User: What is the target?

Advisor: It is maleate isomerase from Pseudomonadota. The site spans helices, strands and loops, mixing nonpolar and charged side chains.

User: Here is the target: MSRRIPNYGTRARIGVLLPSGNMAAEPELLAMMPYGVACCTTRLPLAGSSKDELLGMTVQVEVAGQLLKDVRPDLLVFHCTAVSTWDSQTDVQLSERVQAATGIRTTTTATALIQALQRFEAKKIVLLTPYIDEINDREVQFLRHHGKDVLVCKGLGLRGPHEMFAVDPRAWVELALQSRHPDAEAYLISCTAIRTLEVIEQLEQKLQRPVLTSNQTMAWHALRLAGIREAVAGAGQLLLNSAT

And the starting minibinder: MSNEVKYWLYGSYKENGSSFLYPYFDDLLEETKAKIRRMIEERKDELTDFILFDKKDGSEIDLEEV

Modelled complex:
């Protein structure tokens, strides 16, 4: 029986810039952190999925990063799929702005997704999201810019983080199975505001392909940037094959 | 091609009142109705206040007809 020993960040501390209405990312990231790795969050305003709301989240990233600097994190993460995949340059621009303002190495959800797909050499993918089509189309364009062939894209047409969080995790199992494609090399269930961690292993067993989620890929990516390579059970192949 | 949600099953968690949503993509024929009945039966110990919405017009579908 494990004791209640908190992760105080003795091995690493990850600072996370998170949409203000997101209720899923913190529990999922916490569940995937090995002993000694902490996450600290600062929120950026985001209530919906319009262009103005999504781009408006980026207005104060420097200020939010400076708040996170107070806890002396080893790295910063801009953790929003829709915003960091907005176009071919936004992920890099966000990383550079926050790093310039804080002096702390910064990455994004979009960067983590691409790195995870490259780890598996996965080019042909199925993309599942909670989003409306406008956001899906931008994420598809982002993935294609990075040489990915999006065979299937299915979205739920949701606009806000409360609805996204409310989607039962079993819905992602059913949607992924209905979206099987014989040429798919990986399945991406994309968004930081949805509950997906608990279904990754079941889906990988059923699909016989890697299953990648926004929170899982960020946990993996952040751990690697912090030099932590131990396997983490319960979050799929990506976190089991740590090359150690 | 868009695979749009046709029906939303809404519910509330008994313990804290938080929201539950589940999408259905197929027409409301017997196969889909059976899936909805199974979801409700499997989750009835933890969920309550089930409502089925038709996405097309936002109307409630009478669960007695499901």
């Amino acid at each position: 029986m494990s004791r209640r020993i908190p992760n105080y960040g003795t091995r690493a501390r990850i600072g996370v810039l998170l949409p203000s209405g997101n209720m899923a990312a913190e529990p999922e990231l916490l569940a995937m952190m090995p002993y000694g790795v902490a996450c600290c969050t600062t929120r950026l305003p985001l209530a919906g999925s319009s262009k103005d709301e999504l781009l408006g989240m980026t207005v104060q990233v420097e200020v939010a990063g400076q708040l996170l600097k107070d806890v002396r994190p080893d790295l910063l993460v801009f953790h929003c799929t829709a915003v960091s995949t907005w176009d071919s340059q936004t992920d890099v621009q966000l990383s550079e702005r926050v790093q310039a303002a804080t002096g702390i190495r910064t990455t994004t959800t979009a960067t983590a997704l691409i790195q995870a797909l490259q780890r598996f050499e996965a080019k042909k993918i199925v993309l599942l999201t909670p989003y409306i089509d406008e956001i899906n189309d931008r994420e598809v364009q982002f993935l294609r810019h990075h040489g990915k062939d999006v065979l299937v894209c299915k979205g739920l047409g949701l606009r806000g983080p409360h609805e996204m969080f409310a989607v039962d995790p079993r819905a992602w199992v059913e949607l992924a199975l209905q979206s099987r494609h014989p040429d798919a090399e990986a399945y991406l269930i994309s968004c930081t505001a949805i509950r997906t961690l608990e279904v990754i292993e079941q889906l990988e067993q059923k699909l016989q392909r890697p299953v990648l989620t926004s929170n899982q890929t960020m946990a993996w990516h952040a751990l690697r940037l912090a030099g932590i390579r131990e396997a983490v059970a319960g979050a799929g192949q990506l976190l089991l094959n740590s090359a150690t | 091609m868009s695979n749009e949600v046709k029906y939303w099953l809404y519910g509330s968690y008994k313990e804290n009142g938080s929201s539950f949503l589940y999408p259905y993509f197929d027409d409301l024929l017997e196969e889909t109705k059976a899936k909805i009945r199974r979801m409700i039966e499997e989750r009835k110990d933890e969920l309550t206040d089930f409502i089925l919405f038709d996405k097309k017009d936002g109307s409630e579908i009478d669960l007695e007809e499901v």

How do they meet?

Advisor: All structures and binding effects here are predicted, not measured. The binder's second strand forms backbone hydrogen bonds with target Ala166 and Asp168. Nonpolar binder residues cover target Leu156, Leu158 and Val167, while the binder's helix forms salt bridges with target Asp168, Arg170 and Glu174.

User: What does changing binder glutamate 4 to lysine do?

Advisor: The variant comes out ahead in the prediction. Glutamate in this loop sits near the similarly negative target Asp133, whereas lysine forms a salt bridge with it, probably turning repulsion into attraction. Binder Met1 also gains contact with target Lys154 and Gln178. This becomes the parent, the design that further edits build on.

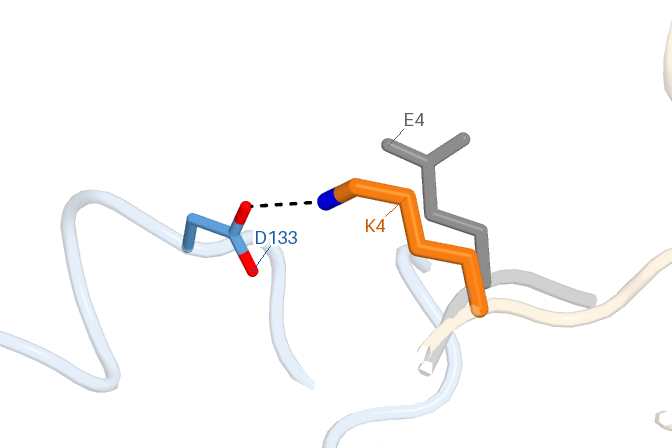
Glutamate 4 to lysine beside target Asp133, with the old side chain gray, the new one orange and target residues blue. Each close-up shows one of several predicted models, with close polar atoms joined by dashes; only those that persist from model to model count as bonds in the text.

User: What about tyrosine 22 to phenylalanine, aspartate 27 to proline and glutamate 42 to aspartate?

Advisor: The prediction is about level, so the parent stays. On the second strand, Phe22 still meets target Arg170 and Ala171 and adds Glu174, suggesting the hydroxyl is dispensable. Helix position 42 loses its salt bridge to target Arg170, which binder Arg43 now rests against. Loop position 27 has no lasting contact either way.

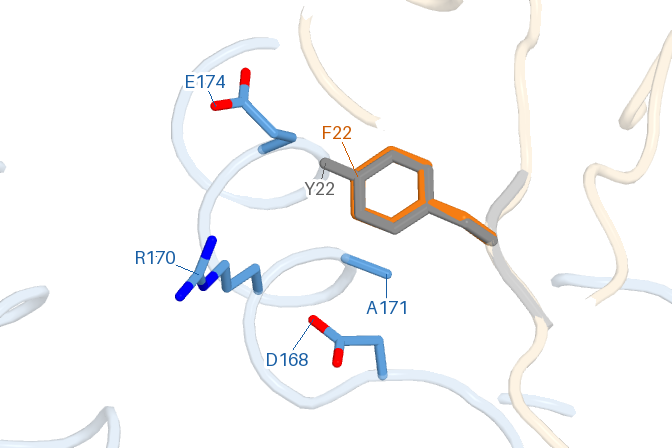
Tyrosine 22 to phenylalanine, with target Asp168, Arg170, Ala171 and Glu174.

User: And valine 5 to lysine?

Advisor: This variant is far less likely to bind, by the model. Val5, in a loop, lies against target Leu156, and with lysine the binder has no reliable placement. A charged group probably suits that nonpolar surface poorly.

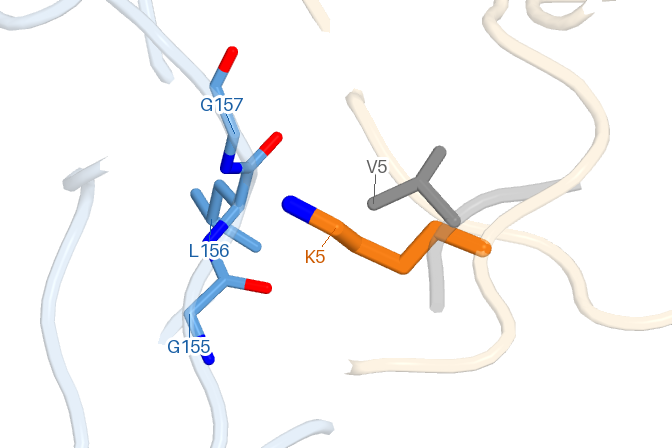
Valine 5 to lysine, overlaid on the parent's pose, with target Gly155, Leu156 and Gly157.

User: Tryptophan 8 to phenylalanine, leucine 21 to methionine and glutamate 42 to tyrosine?

Advisor: Together they are computed to be highly unfavorable, leaving the pose uncertain. In the parent, first-strand Trp8 covers target Leu156, Leu158 and Val167, second-strand Leu21 meets target Glu163, Ala166 and Val167, and Glu42 pairs with target Arg170. Both packing and charge pairing may suffer, but the effects cannot be separated.

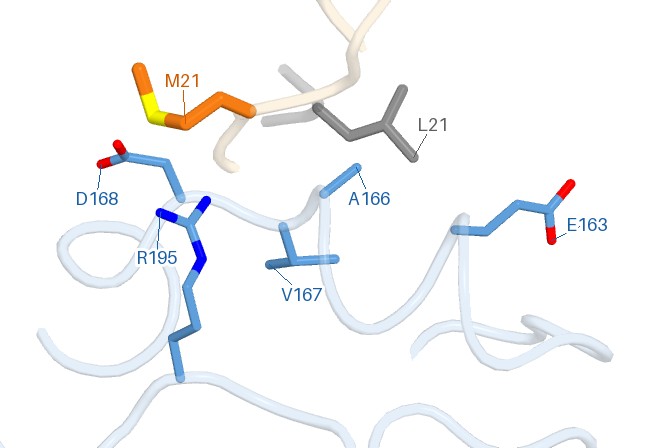
Leucine 21 to methionine, overlaid on the parent's pose, with target Glu163, Ala166, Val167 and Asp168.

User: How about leucine 21 to valine, aspartate 26 to glutamate and arginine 43 to tryptophan?

Advisor: The variant badly underperforms in silico and has no dependable pose. Valine shortens the side chain facing target Ala166 and Val167, and tryptophan cannot keep the helix's salt bridge to target Asp168. Either could matter, while loop residue Asp26 has no stable contact to lose.

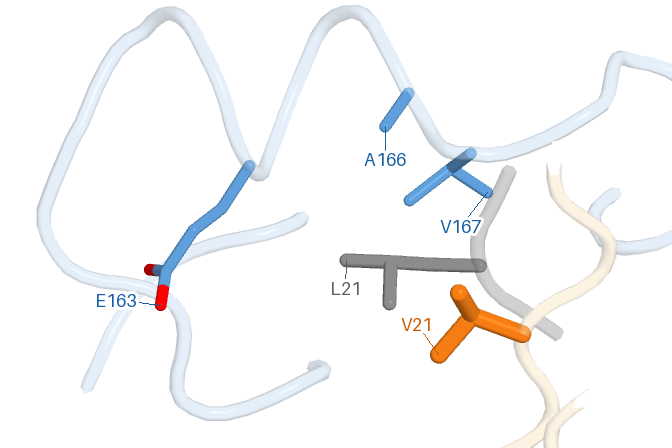
Leucine 21 to valine, with target Glu163, Ala166 and Val167.

User: Phenylalanine 20 to tryptophan?

Advisor: It roughly ties by the score and is not kept. This second-strand ring still lies against target Asp168 and now hydrogen-bonds to it, and binder Tyr22 also reaches that aspartate. The added contacts bring no clear predicted benefit.

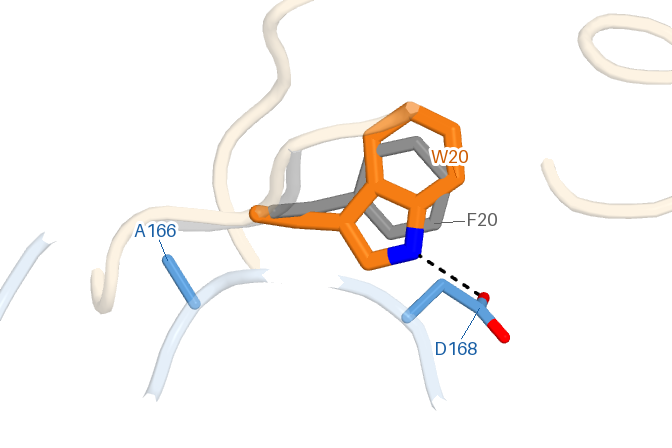
Phenylalanine 20 to tryptophan, with target Ala166 and Asp168.

User: What happens with asparagine 3 to serine, lysine 4 to aspartate and tryptophan 8 to leucine?

Advisor: The variant comes out far behind in the prediction, with no trustworthy pose. Loop residue Asn3 only grazes target Cys153 and Lys154. Likelier causes are a negative charge returning near target Asp133 and a smaller side chain covering the nonpolar patch.

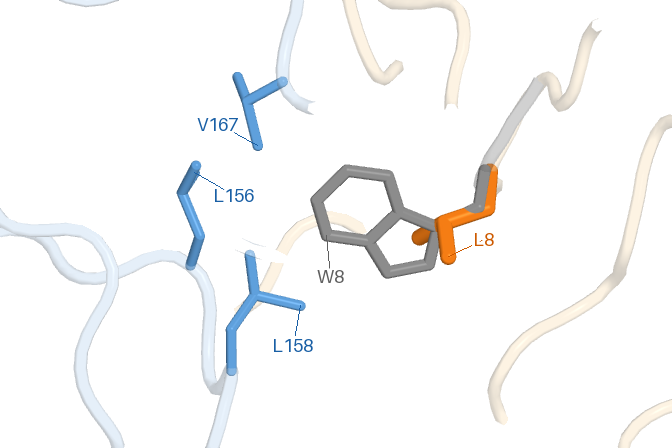
Tryptophan 8 to leucine, overlaid on the parent's pose, with target Leu156, Leu158 and Val167.

User: And tryptophan 8 to leucine with threonine 32 to aspartate and arginine 43 to tyrosine?

Advisor: This is greatly inferior by the score. Leu8 merely brushes target Leu156, Tyr43 trades the salt bridge with target Asp168 for a hydrogen bond to Glu174, and helix position 32 still has no stable contact. The binder shifts, losing its Met1 contacts and separating its Leu21 from target Glu163. Leucine may be too small, though it is not tested alone.

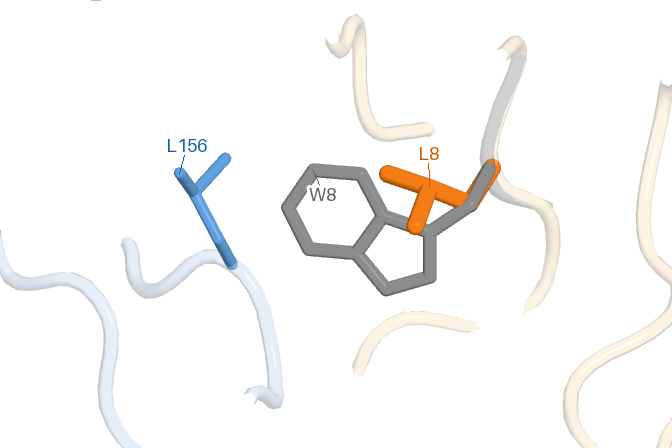
Tryptophan 8 to leucine near target Leu156, with the parent overlaid on the new pose.

User: Phenylalanine 20 to valine, tyrosine 22 to isoleucine and proline 23 to glycine?

Advisor: By the model, binding is much less likely, and the placement is unresolved. The original second-strand residues cover target Asp168, Arg170, Ala171 and Leu156. Removing their rings plausibly reduces packing and loosens the backbone.

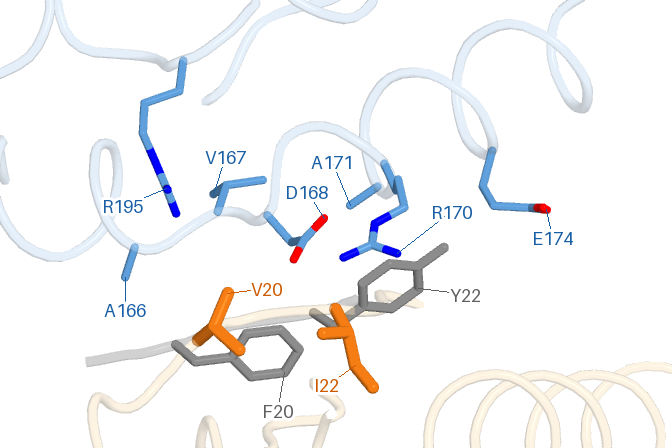
Tyrosine 22 to isoleucine and phenylalanine 20 to valine, with target Asp168, Arg170, Ala171 and neighbors.

User: What about lysine 4 to isoleucine, proline 23 to alanine and lysine 35 to arginine?

Advisor: The combination is computed to be very unfavorable, without a settled pose. Isoleucine cannot form the salt bridge to target Asp133, and alanine offers less surface to target Leu156 and Ala171. Arginine keeps the helix charge that pairs with target Glu174 but alters its shape. No single cause is isolated.

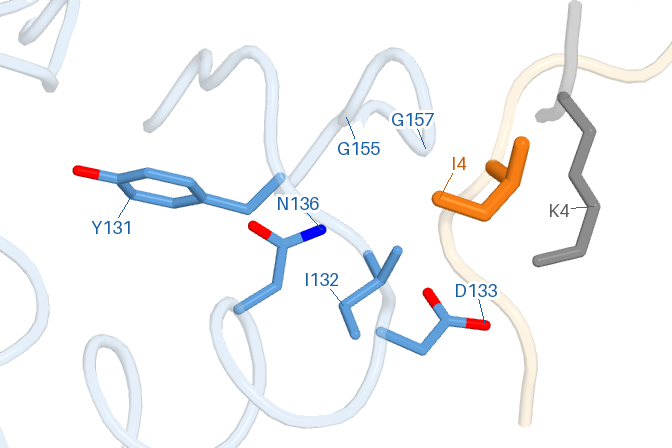
Lysine 4 to isoleucine, with target Tyr131, Ile132, Asp133 and Asn136.

User: Methionine 1 to leucine, tryptophan 8 to tyrosine and tyrosine 22 to serine?

Advisor: This variant underperforms heavily in silico and cannot be placed reliably. Leucine reshapes the terminal residue touching target Lys154 and Gln178. The other edits shrink side chains over target Leu156 and Ala171, probably thinning the interface.

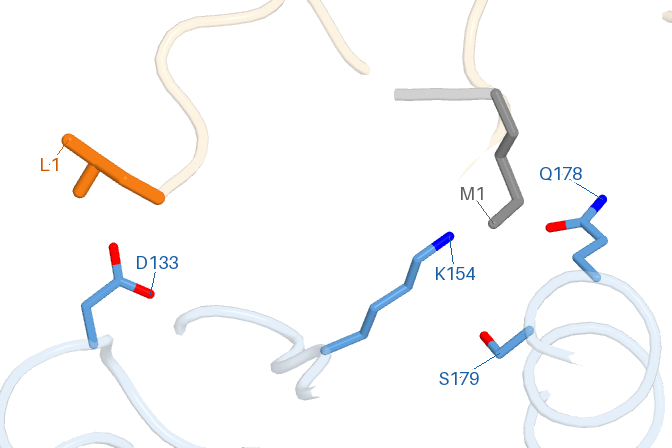
Methionine 1 to leucine, overlaid on the parent's pose, with target Asp133, Lys154, Gln178 and Ser179.

User: Methionine 39 to glutamine?

Advisor: The prediction hardly moves, and the parent stays. Neither residue at this helix position holds a target contact here. Elsewhere, gains may offset losses: binder Tyr13 hydrogen-bonds to target Asp168 and binder Arg43 meets target Arg170, while binder Met1 leaves target Lys154 and binder Glu42 loses its salt bridge.

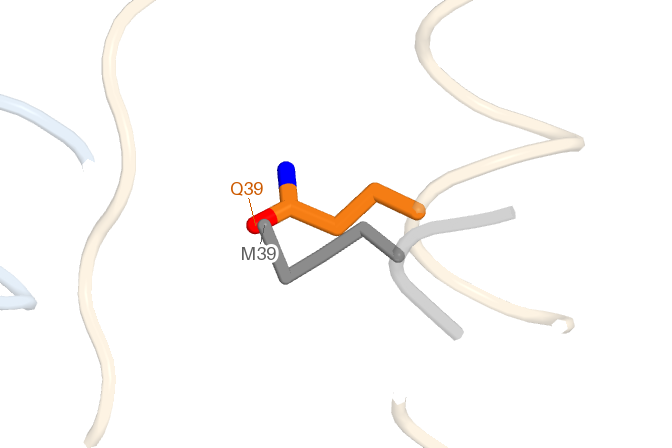
Methionine 39 to glutamine, with no target residue near enough to draw.

User: How about asparagine 3 to tryptophan, serine 19 to alanine and glutamate 42 to valine?

Advisor: The variant falls far behind in the prediction. Trp3 settles against target Lys154, second-strand position 19 still skims target Ala166, and Val42 gives up the bridge to target Arg170. The binder shifts, its Met1 loses contact, and its Leu21 leaves target Val167. Other variants lose that bridge harmlessly, so bulk at position 3 or valine's poor fit in helices may matter more.

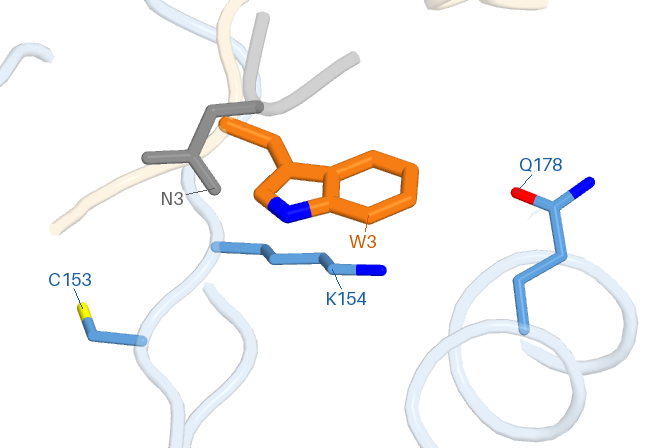
Asparagine 3 to tryptophan, with target Cys153, Lys154 and Gln178.

User: And asparagine 3 to tyrosine alone?

Advisor: It is inferior by the score. Tyr3 leans on target Lys154, while binder Met1 loses both that residue and target Gln178. As with tryptophan, a large ring appears to displace the binder's terminus.

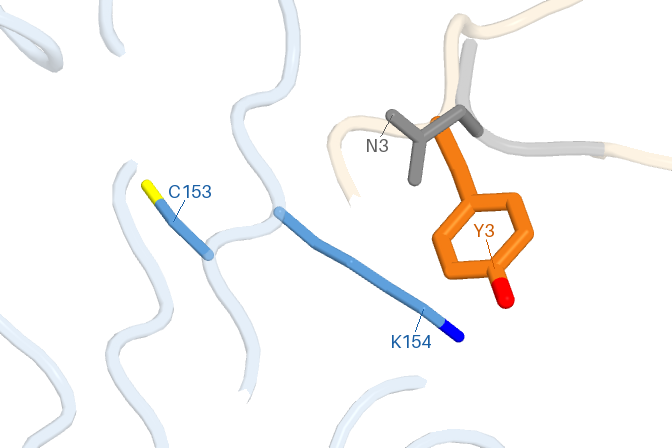
Asparagine 3 to tyrosine, with target Cys153 and Lys154.

User: Tyrosine 10 to lysine, serine 19 to threonine and phenylalanine 20 to tryptophan?

Advisor: This variant outperforms the parent in silico and replaces it. Thr19, with its extra methyl, sits against target Ala166, which serine only skims. Trp20 hydrogen-bonds to target Asp168 and binder Tyr22 touches it, though binder Leu21 loses target Val167. First-strand position 10 has no lasting contact before or after. Since Trp20 alone is neutral, the gain presumably involves Thr19, Lys10 or the combination.

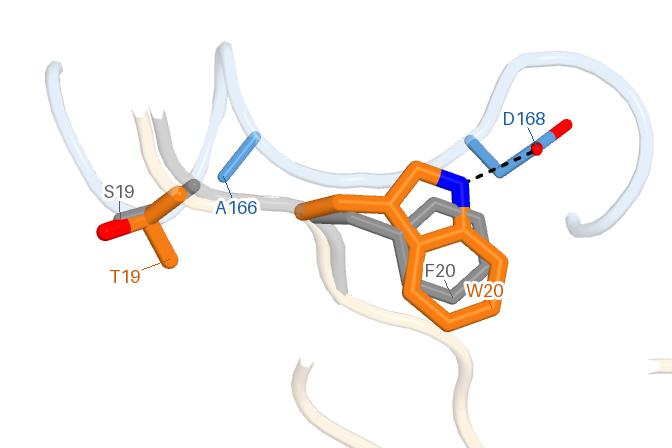
Phenylalanine 20 to tryptophan and serine 19 to threonine, with target Ala166 and Asp168.

User: Serine 12 to threonine?

Advisor: The edit is computed to be about neutral and is not kept. Neither residue at this first-strand position steadily engages the target.

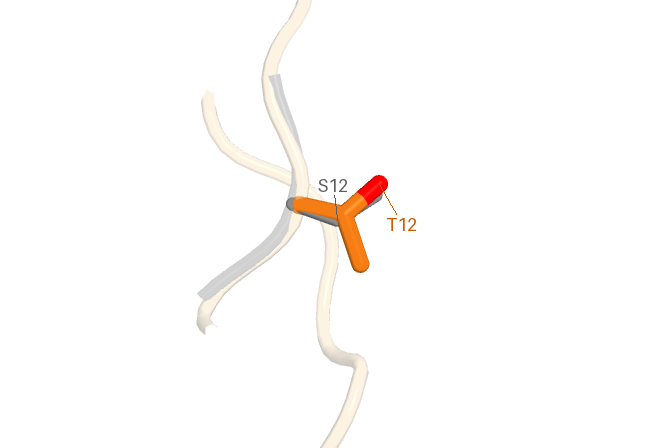
Serine 12 to threonine, with no target residue near enough to draw.

User: Glutamate 42 to aspartate on its own?

Advisor: The variant is about as likely to bind, by the model, so the parent stays. Here the shorter acid keeps the salt bridge with target Arg170, suggesting either length serves.

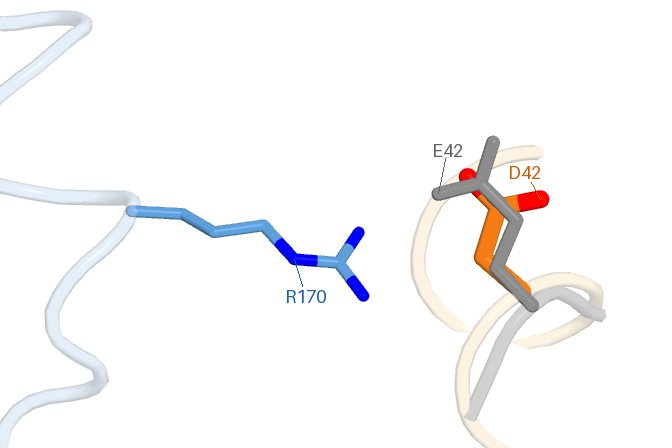
Glutamate 42 to aspartate, with target Arg170.

User: Which design is best overall?

Advisor: It combines glutamate 4 to lysine, tyrosine 10 to lysine, serine 19 to threonine and phenylalanine 20 to tryptophan. It is far superior to the start by the score, with a confidently predicted interface.

Its sequence is: MSNKVKYWLKGSYKENGSTWLYPYFDDLLEETKAKIRRMIEERKDELTDFILFDKKDGSEIDLEEV

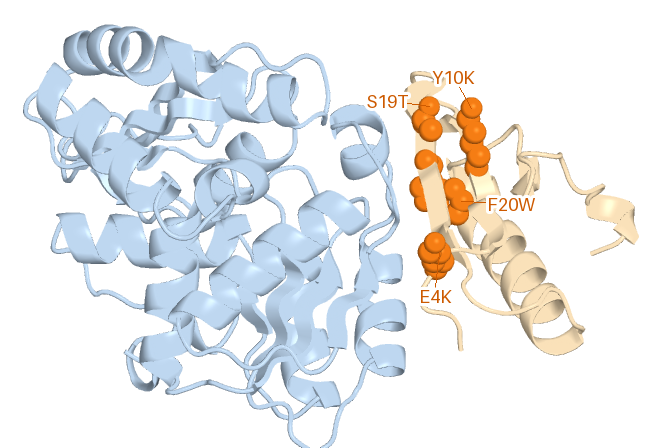
The final complex, with the target pale blue, the binder pale orange and side chains differing from the start as orange spheres.

User: What does this target want from a binder?

Advisor: The predictions favor nonpolar cover for target Leu156 from binder Val5, Trp8, Pro23 and Phe25, with the large tryptophan also reaching target Leu158 and Val167. They favor a strand whose Leu21 backbone hydrogen-bonds to target Ala166 and Asp168, flanked by threonine at 19 and aromatic rings at 20 and 22.

Around this core, binder Lys35 and Arg43 complement target Glu174 and Asp168, while the salt bridge from position 42 appears optional. Lysine is favored over glutamate at position 4, although its bridge to target Asp133 is not among the final design's steady contacts.

The predictions argue against lysine at position 5 and bulky rings at 3. They also disfavor shrinking Trp8, stripping the second strand's rings, or replacing Leu21 or Arg43, though that evidence comes only from combined edits.